The target is a phage gp6-like head-tail connector protein from Thermoactinomycetaceae, or possibly one domain of it. The binding site lies mostly on helices, with neighbouring loops at its edges. The binder is a nanobody, numbered sequentially along its chain rather than by an antibody scheme.

Target sequence: MEELVNVVTLEEAKHHLRVEINEDDTYIESLIQVASQQAGTYTRRPWSYYGANVPLPIKQAILLIIGHLYENRESGTIPLQAEYLLQPYKLWLL

Starting nanobody: QVQLVESGGGLVQAGGSLRLSCAASGSLFSARFVGWYRQAPGKQRELVAAIIGNSIIFYADSVKGRFTLSRDNAKNTVYLQMNSLKPEDTAVYYCNVVKKGSYWGQGTQVTVSS

This is the structural model for those sequences.
Amino acid sequence: MEELVNVVTLEEAKHHLRVEINEDDTYIESLIQVASQQAGTYTRRPWSYYGANVPLPIKQAILLIIGHLYENRESGTIPLQAEYLLQPYKLWLL
Amino acid sequence: QVQLVESGGGLVQAGGSLRLSCAASGSLFSARFVGWYRQAPGKQRELVAAIIGNSIIFYADSVKGRFTLSRDNAKNTVYLQMNSLKPEDTAVYYCNVVKKGSYWGQGTQVTVSS
């Protein structure tokens, strides 16, 4: 069972997005979940692998994905910068 | 101003299937987010499945492989096909659409008996 880990907080995401209002809180929380799943899928590692201390580059990649999703309706892939941050943590199963 | 009407909930035995529908009064094409949440008594609301923009589909890990989200743009309706239902899926399911604002349906009860 994979636990829902609070890798990025709502406040961190809002600060990154420069959003001060609370009307989008539920939406931003959903984007955190989506972005976290995308990052986890990319690295192919469960969040339990990192324990309580998710590496900062992974957190930054998730924030970049959240920003991408919040601003862009057409994306089918994560941003290149997020890929670069995630590559060192990727488990290659081929 | 978007009005959302959920339907398709009900009582079903474990292992069974239900299909939820969410009909919108306006176009879903421009929606940034169309999704299903669920809330069991005494628990926090959780995101189950969503379409973000035109192409990204999210499923919560607890439902992945069992639930399928789809959209019929001509009918402005989104569907959640729920297969292999478990008692843990028992909840009120809510449709949510985000465009300029955020719009919610009234919820539809899903009860899975063991």
């Amino acid at each position: 069972m994979e636990e829902l880990v609070n890798v990025v907080t709502l406040e961190e995401a809002k600060h990154h997005l420069r959003v001060e209002i609370n009307e989008d809180d539920t939406y931003i929380e959903s984007l955190i979940q989506v972005a976290s799943q995308q990052a986890g899928t990319y690295t192919r590692r469960p969040w339990s692998y990192y324990g309580a201390n998710v590496p900062l580059p992974i957190k930054q990649a998730i924030l970049l994905i959240i920003g991408h999703l919040y601003e862009n309706r057409e994306s089918g892939t994560i941003p290149l910068q997020a890929e670069y941050l995630l590559q060192p943590y990727k488990l290659w199963l081929l | 101003q978007v009005q959302l009407v959920e339907s398709g909930g009900g009582l079903v035995q474990a292992g069974g299937s239900l299909r939820l529908s969410c009909a919108a009064s306006g176009s879903l094409f421009s929606a940034r987010f169309v999704g299903w949440y669920r809330q069991a008594p005494g628990k926090q609301r959780e995101l189950v499945a969503a379409i973000i923009g035109n192409s990204i589909i999210f499923y919560a890990d607890s439902v992945k492989g069992r639930f399928t989200l789809s959209r019929d743009n001509a009918k402005n309706t989104v569907y959640l096909q729920m297969n292999s239902l478990k008692p843990e899926d028992t909840a009120v399911y809510y449709c949510n659409v985000v465009k300029k604002g955020s719009y919610w349906g009234q919820g539809t009860q899903v009860t899975v008996s063991s």

All structures and binding effects here are computed, not measured by experiment. Each mutant is built from and compared with the reference, the best design so far, which is initially the starting nanobody. Substitutions are always in the binder.

Is it correct to say that I52→M outperforms the reference?

Prediction: Incorrect; it performs on par. In CDR2, I52 rests against target V34. Methionine keeps that contact and extends to target L31 and L69. This nonpolar patch seems to accommodate the longer, flexible side chain without rewarding it, and I52 stays.

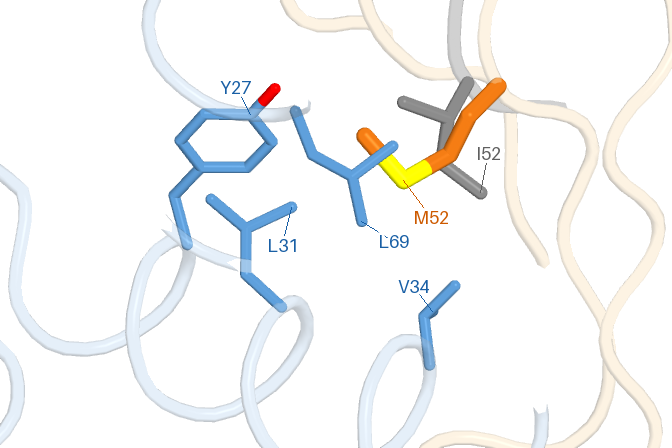
I52→M with target Y27, L31, V34 and L69, showing the old side chain in gray, the new one in orange and target residues in blue. Throughout, dashed lines are the polar contacts of just the one model drawn; the text goes by what most predictions agree on, which may be fewer bonds.

What is the likely effect of F33→S?

Prediction: Likely no real change. F33, in CDR1, lies against target Y27 and S30, whereas serine touches only Y27. Binder R32 gains a salt bridge to target D24, binder A31 a backbone hydrogen bond to target R73, and binder L47 a contact with target Q33. However, framework residue Y37 loses its contact with target T26 and its hydrogen bond to target S30. Gains and losses may cancel, and the mutant is set aside.

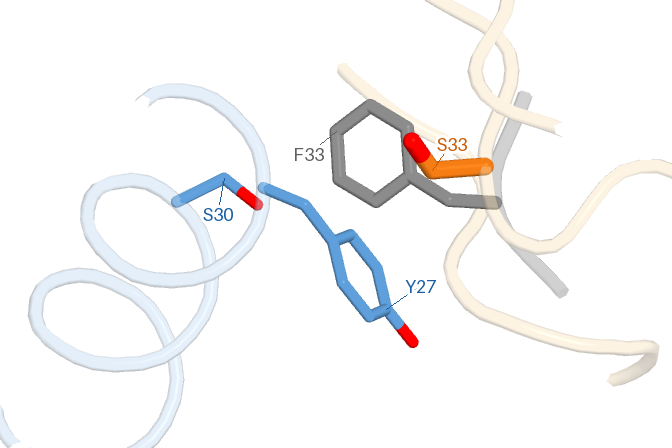
F33→S with target Y27 and S30.

How would you characterise the outcome of F33→Q?

Prediction: Improved binding. Glutamine preserves the packing on target Y27 and adds a hydrogen bond to the hydroxyl of target S30. The salt bridge from binder R32 to target D24 appears again, and binder Y37 loses only its contact with target T26. Serine also permits that salt bridge without a net gain, so glutamine's advantage plausibly lies in being both polar and long enough to reach target S30. This mutant becomes the reference.

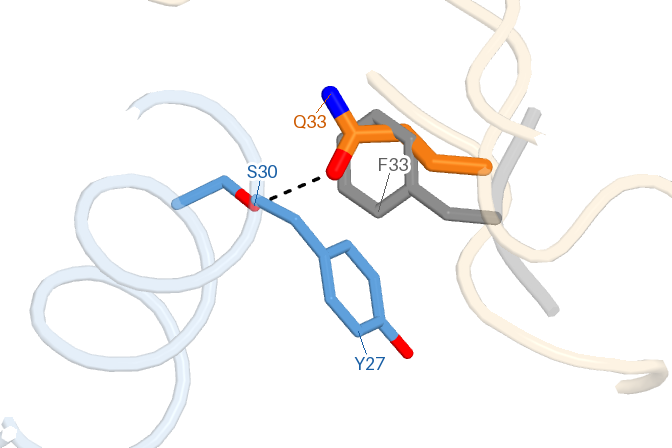
F33→Q with target Y27 and S30.

Is S30→N a gain-of-affinity substitution?

Prediction: No, modelled affinity is about the same. The binder's own S30, in CDR1, has no consistent contact with the target. Asparagine just grazes target R73, while binder N54 picks up a contact with target E74. These peripheral additions seem to count for little, and serine stays.

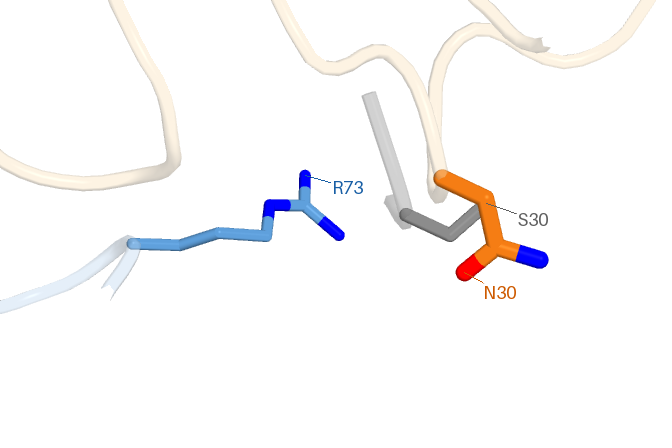
Binder S30→N with target R73.

Would A31→G change how the nanobody binds?

Prediction: Yes, it is expected to bind far more weakly, and no reliable pose emerges. A31, in CDR1, only brushes target R73, so its contacts do not explain a loss this large. Glycine allows more backbone freedom and may unsettle the loop carrying binder R32 and Q33. Alanine is kept.

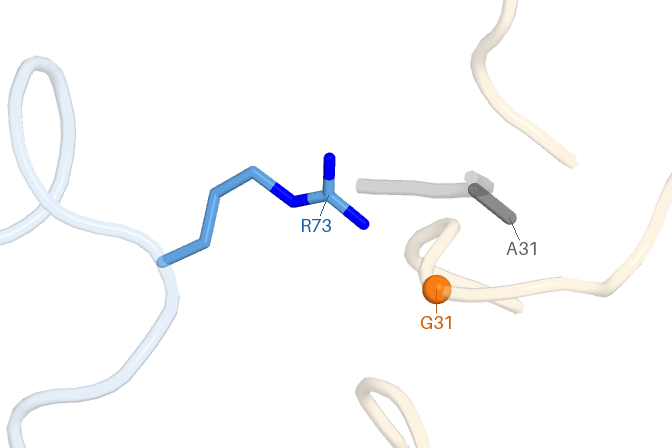
A31→G laid onto the reference pose, with target R73.

Is I52→K a gain or a loss for binding?

Prediction: Seemingly a large loss, with no dependable bound structure. Lysine would bring a positive charge to the spot where this CDR2 isoleucine meets target V34. Since similarly long methionine is tolerated, the likely problem is burying a charge against a nonpolar surface. The reference stands.

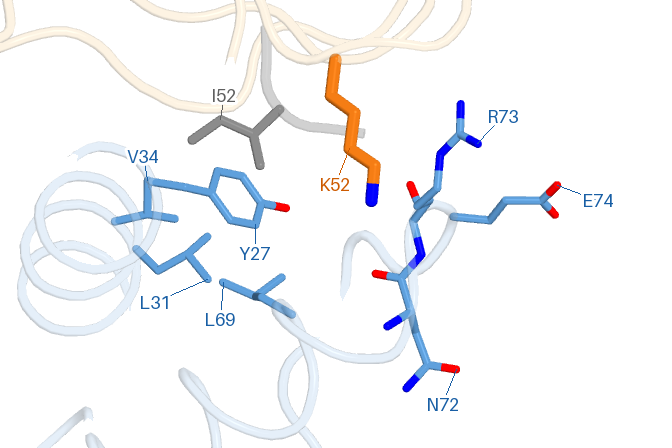
I52→K laid onto the reference pose, with target Y27, L31, V34, L69 and N72 to E74.

Is it correct to say that I52→T outperforms the reference?

Prediction: Incorrect; it falls far short and cannot be placed on the target with confidence. Threonine branches like isoleucine but is shorter and carries a hydroxyl, so it probably covers target V34 poorly. Together, the substitutions at 52 suggest a need for a sizeable hydrophobic side chain. Isoleucine remains.

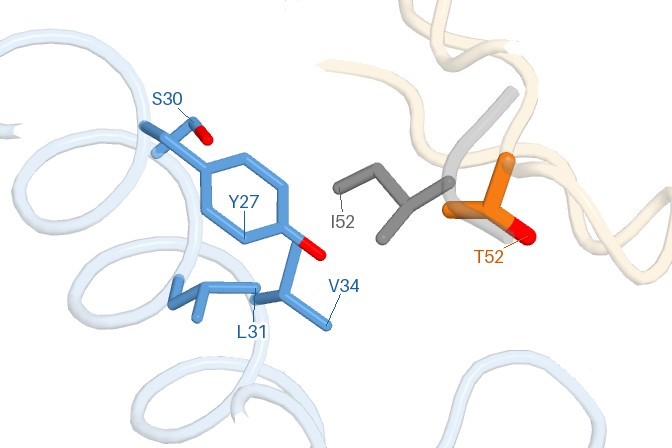
I52→T laid onto the reference pose, with target Y27, S30, L31 and V34.

What is the likely effect of R32→T?

Prediction: Likely a loss in binding. R32, in CDR1, pairs its charge with target D24 and lies against target Y27. Short, neutral threonine keeps the Y27 contact but cannot form the salt bridge, and binder N54 loses its backbone hydrogen bond with target R73. New packing of binder I52 on target Y27 and binder V98 on target T26 apparently fails to compensate for these polar links. Arginine stays.

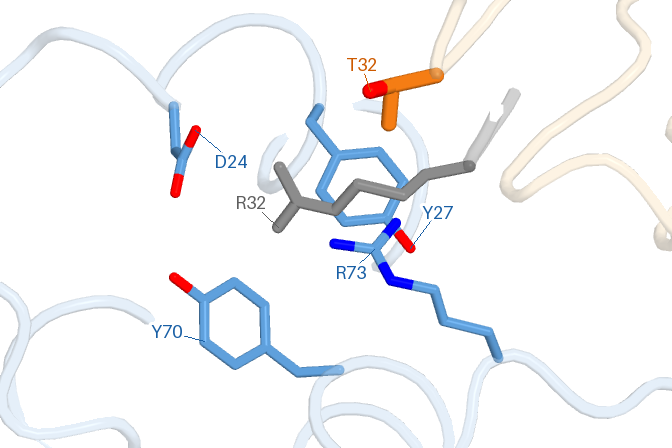
R32→T with target D24, Y27, Y70 and R73.

How would you characterise the outcome of S30→Q?

Prediction: Essentially unchanged binding. Where the binder's serine has no stable partner, glutamine lightly touches target R73. Binder N54 and the backbone of binder A31 also gain hydrogen bonds to that arginine, yet the design does no better, a reminder that added bonds need not bring a net benefit. The mutant is not kept.

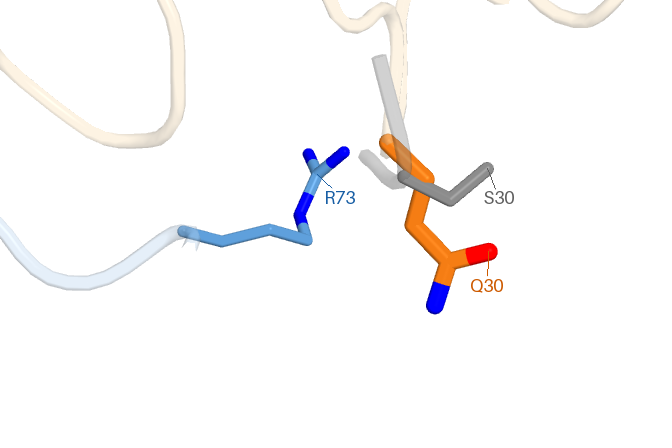
Binder S30→Q with target R73.

Is G53→R + F58→I a gain-of-affinity pair?

Prediction: No, expected affinity drops sharply, and the model finds no convincing pose. Both positions are in CDR2. G53 sits just within reach of target R73, where an arginine could cause crowding and charge repulsion. F58 spreads its ring over target Q33, V34 and Q37, a surface isoleucine may cover less well. Either substitution could be responsible, and both are dropped.

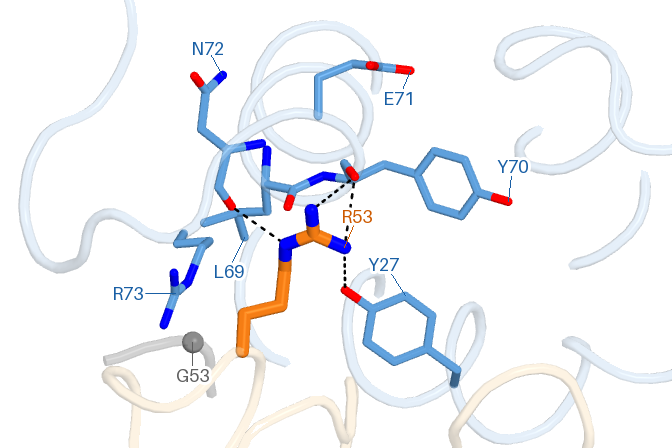
G53→R laid onto the reference pose, with target Y27 and L69 to R73.

Would S30→G change how the nanobody binds?

Prediction: No, it binds much as the reference does. Glycine, like asparagine and glutamine, makes only glancing contact with target R73. The side chain at binder position 30 appears to matter little, and glycine is tolerated here although it is not at neighbouring position 31. Serine is retained.

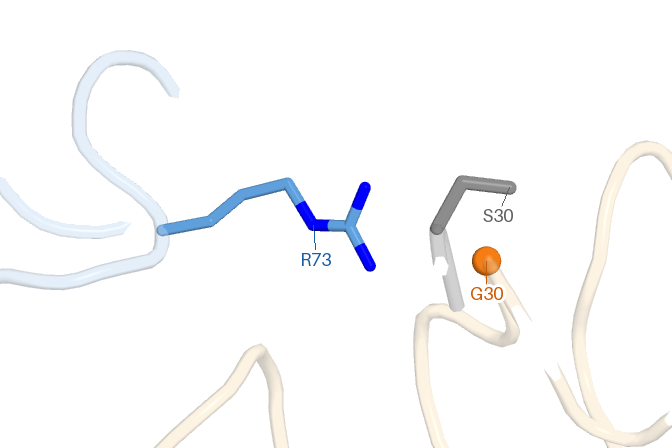
Binder S30→G with target R73.

Is R32→Y a gain or a loss for binding?

Prediction: Seemingly a heavy loss, leaving the pose uncertain. Tyrosine lacks the charge that lets this CDR1 arginine pair with target D24. It fares worse than threonine, which is also neutral, so its rigid ring may additionally fit badly beside target Y27. The reference is unchanged.

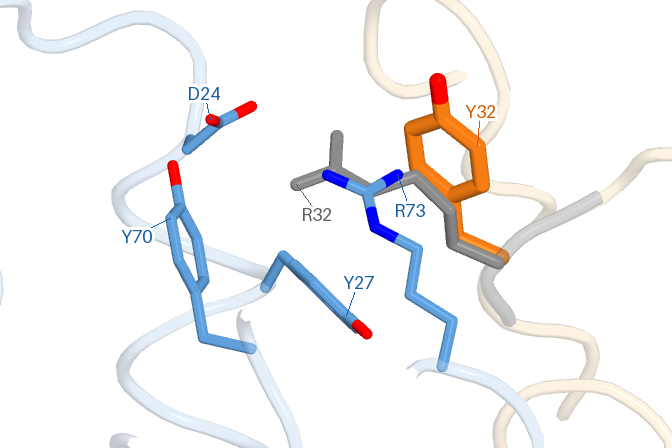
R32→Y with target D24, Y27, Y70 and R73.

Is it correct to say that V98→Q outperforms the reference?

Prediction: Correct; it is modelled to bind better. In the reference, this CDR3 valine scarcely reaches target Y27. The longer glutamine packs against both target T26 and Y27, and the backbone of binder A31 gains a hydrogen bond to target R73. Glutamine shows no hydrogen bond of its own to the target, so better surface coverage is the likelier explanation. This mutant is the new reference.

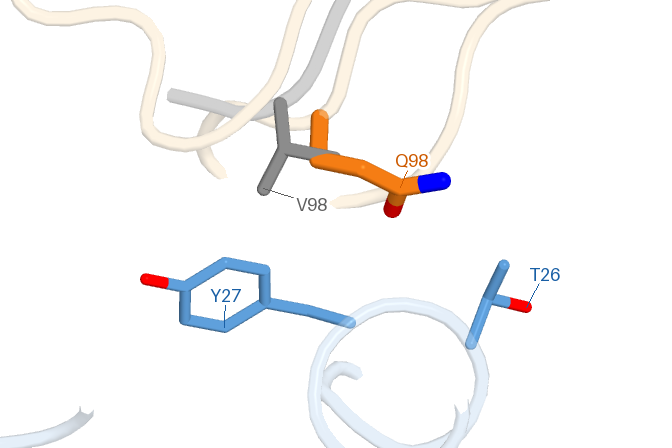
V98→Q with target T26 and Y27.

What is the likely effect of R32→A + G53→Y?

Prediction: Likely a large loss in binding, with no trustworthy pose. Alanine removes the CDR1 side chain that engages target D24 and Y27, while tyrosine puts a bulky ring in CDR2 where glycine skims target R73. The result agrees with the other replacements of R32, but it does not separate the two effects. Neither is carried forward.

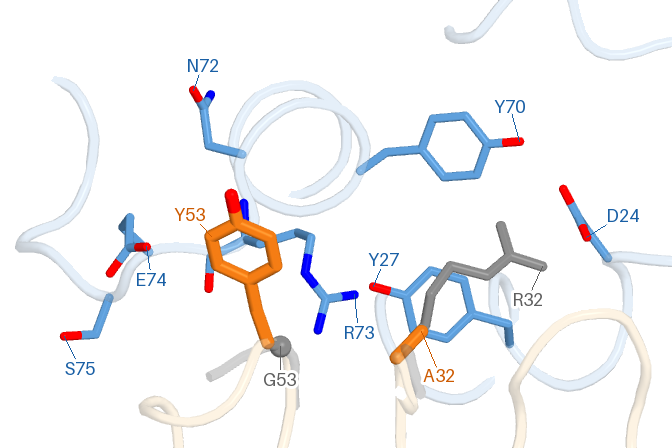
R32→A + G53→Y laid onto the reference pose, with target D24, Y27, Y70 and N72 to S75.

How would you characterise the outcome of I56→S + F58→S?

Prediction: Severely impaired binding, with no well-defined complex. In the reference, I56 contacts target S75, and F58 covers target Q33, V34 and Q37. Small, polar serines probably strip too much packing surface from CDR2, though the share of each is unknown. Both are discarded.

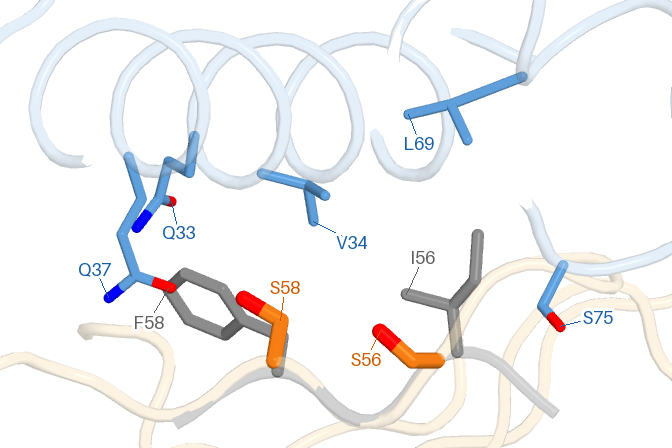
I56→S + F58→S laid onto the reference pose, with target Q33, V34, Q37, L69 and S75.

Is I56→L + Q98→I a gain-of-affinity pair?

Prediction: Yes, computed affinity improves. In CDR2, leucine trades isoleucine's packing on target S75 for light touches across target V34, Q38, L69 and S75. In CDR3, isoleucine keeps glutamine's contacts with target T26 and Y27, so an amide seems unnecessary there. Binder N54 also gains packing on target R73. Better nonpolar fit at either position could explain the gain, and neither is tested alone. Both are kept.

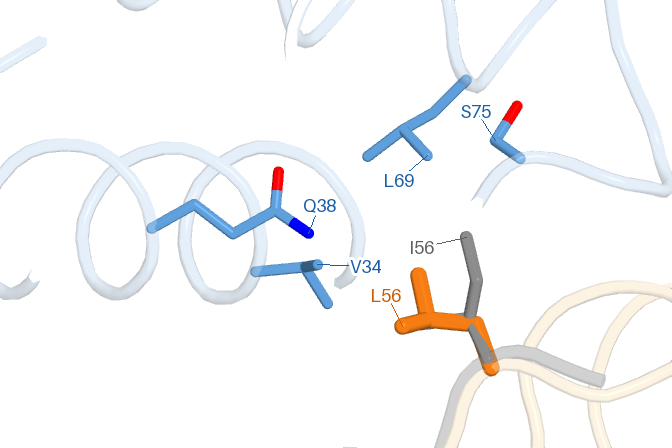
I56→L with target V34, Q38, L69 and S75.

This last mutant is the best design overall, carrying F33→Q + I56→L + V98→I relative to the start. It is predicted to bind far better than the starting nanobody, with moderate confidence in the modelled interface.

Final nanobody: QVQLVESGGGLVQAGGSLRLSCAASGSLFSARQVGWYRQAPGKQRELVAAIIGNSLIFYADSVKGRFTLSRDNAKNTVYLQMNSLKPEDTAVYYCNVIKKGSYWGQGTQVTVSS

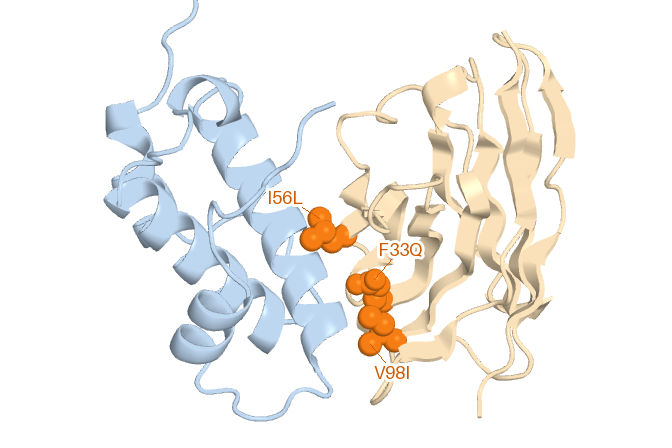
The whole final complex, with the target in pale blue, the binder in pale orange and the side chains that differ from the start as orange spheres.

For this target, the predictions favor a binder that surrounds target Y27 and covers target V34. Around Y27, they favor arginine at binder position 32 to pair with target D24, glutamine at 33 to hydrogen-bond with target S30, and a side chain longer than valine at 98, such as glutamine or isoleucine, to reach target T26 as well. At V34, they favor isoleucine or methionine at binder position 52. Binder F58 is worth keeping, and leucine suits 56, although both are tested only in pairs. Binder Y37, N54 and Y59 supply further hydrogen bonds, to target S30, R73 and E74, and Q37 respectively, but are never varied.

Binder position 30 is tolerant but offers no predicted gain. The predictions argue against glycine at 31, neutral replacements for R32, and charged or small polar residues at 52. Less certainly, because the evidence comes from double mutants, they also argue against bulky residues at 53 and smaller side chains at 56 and 58.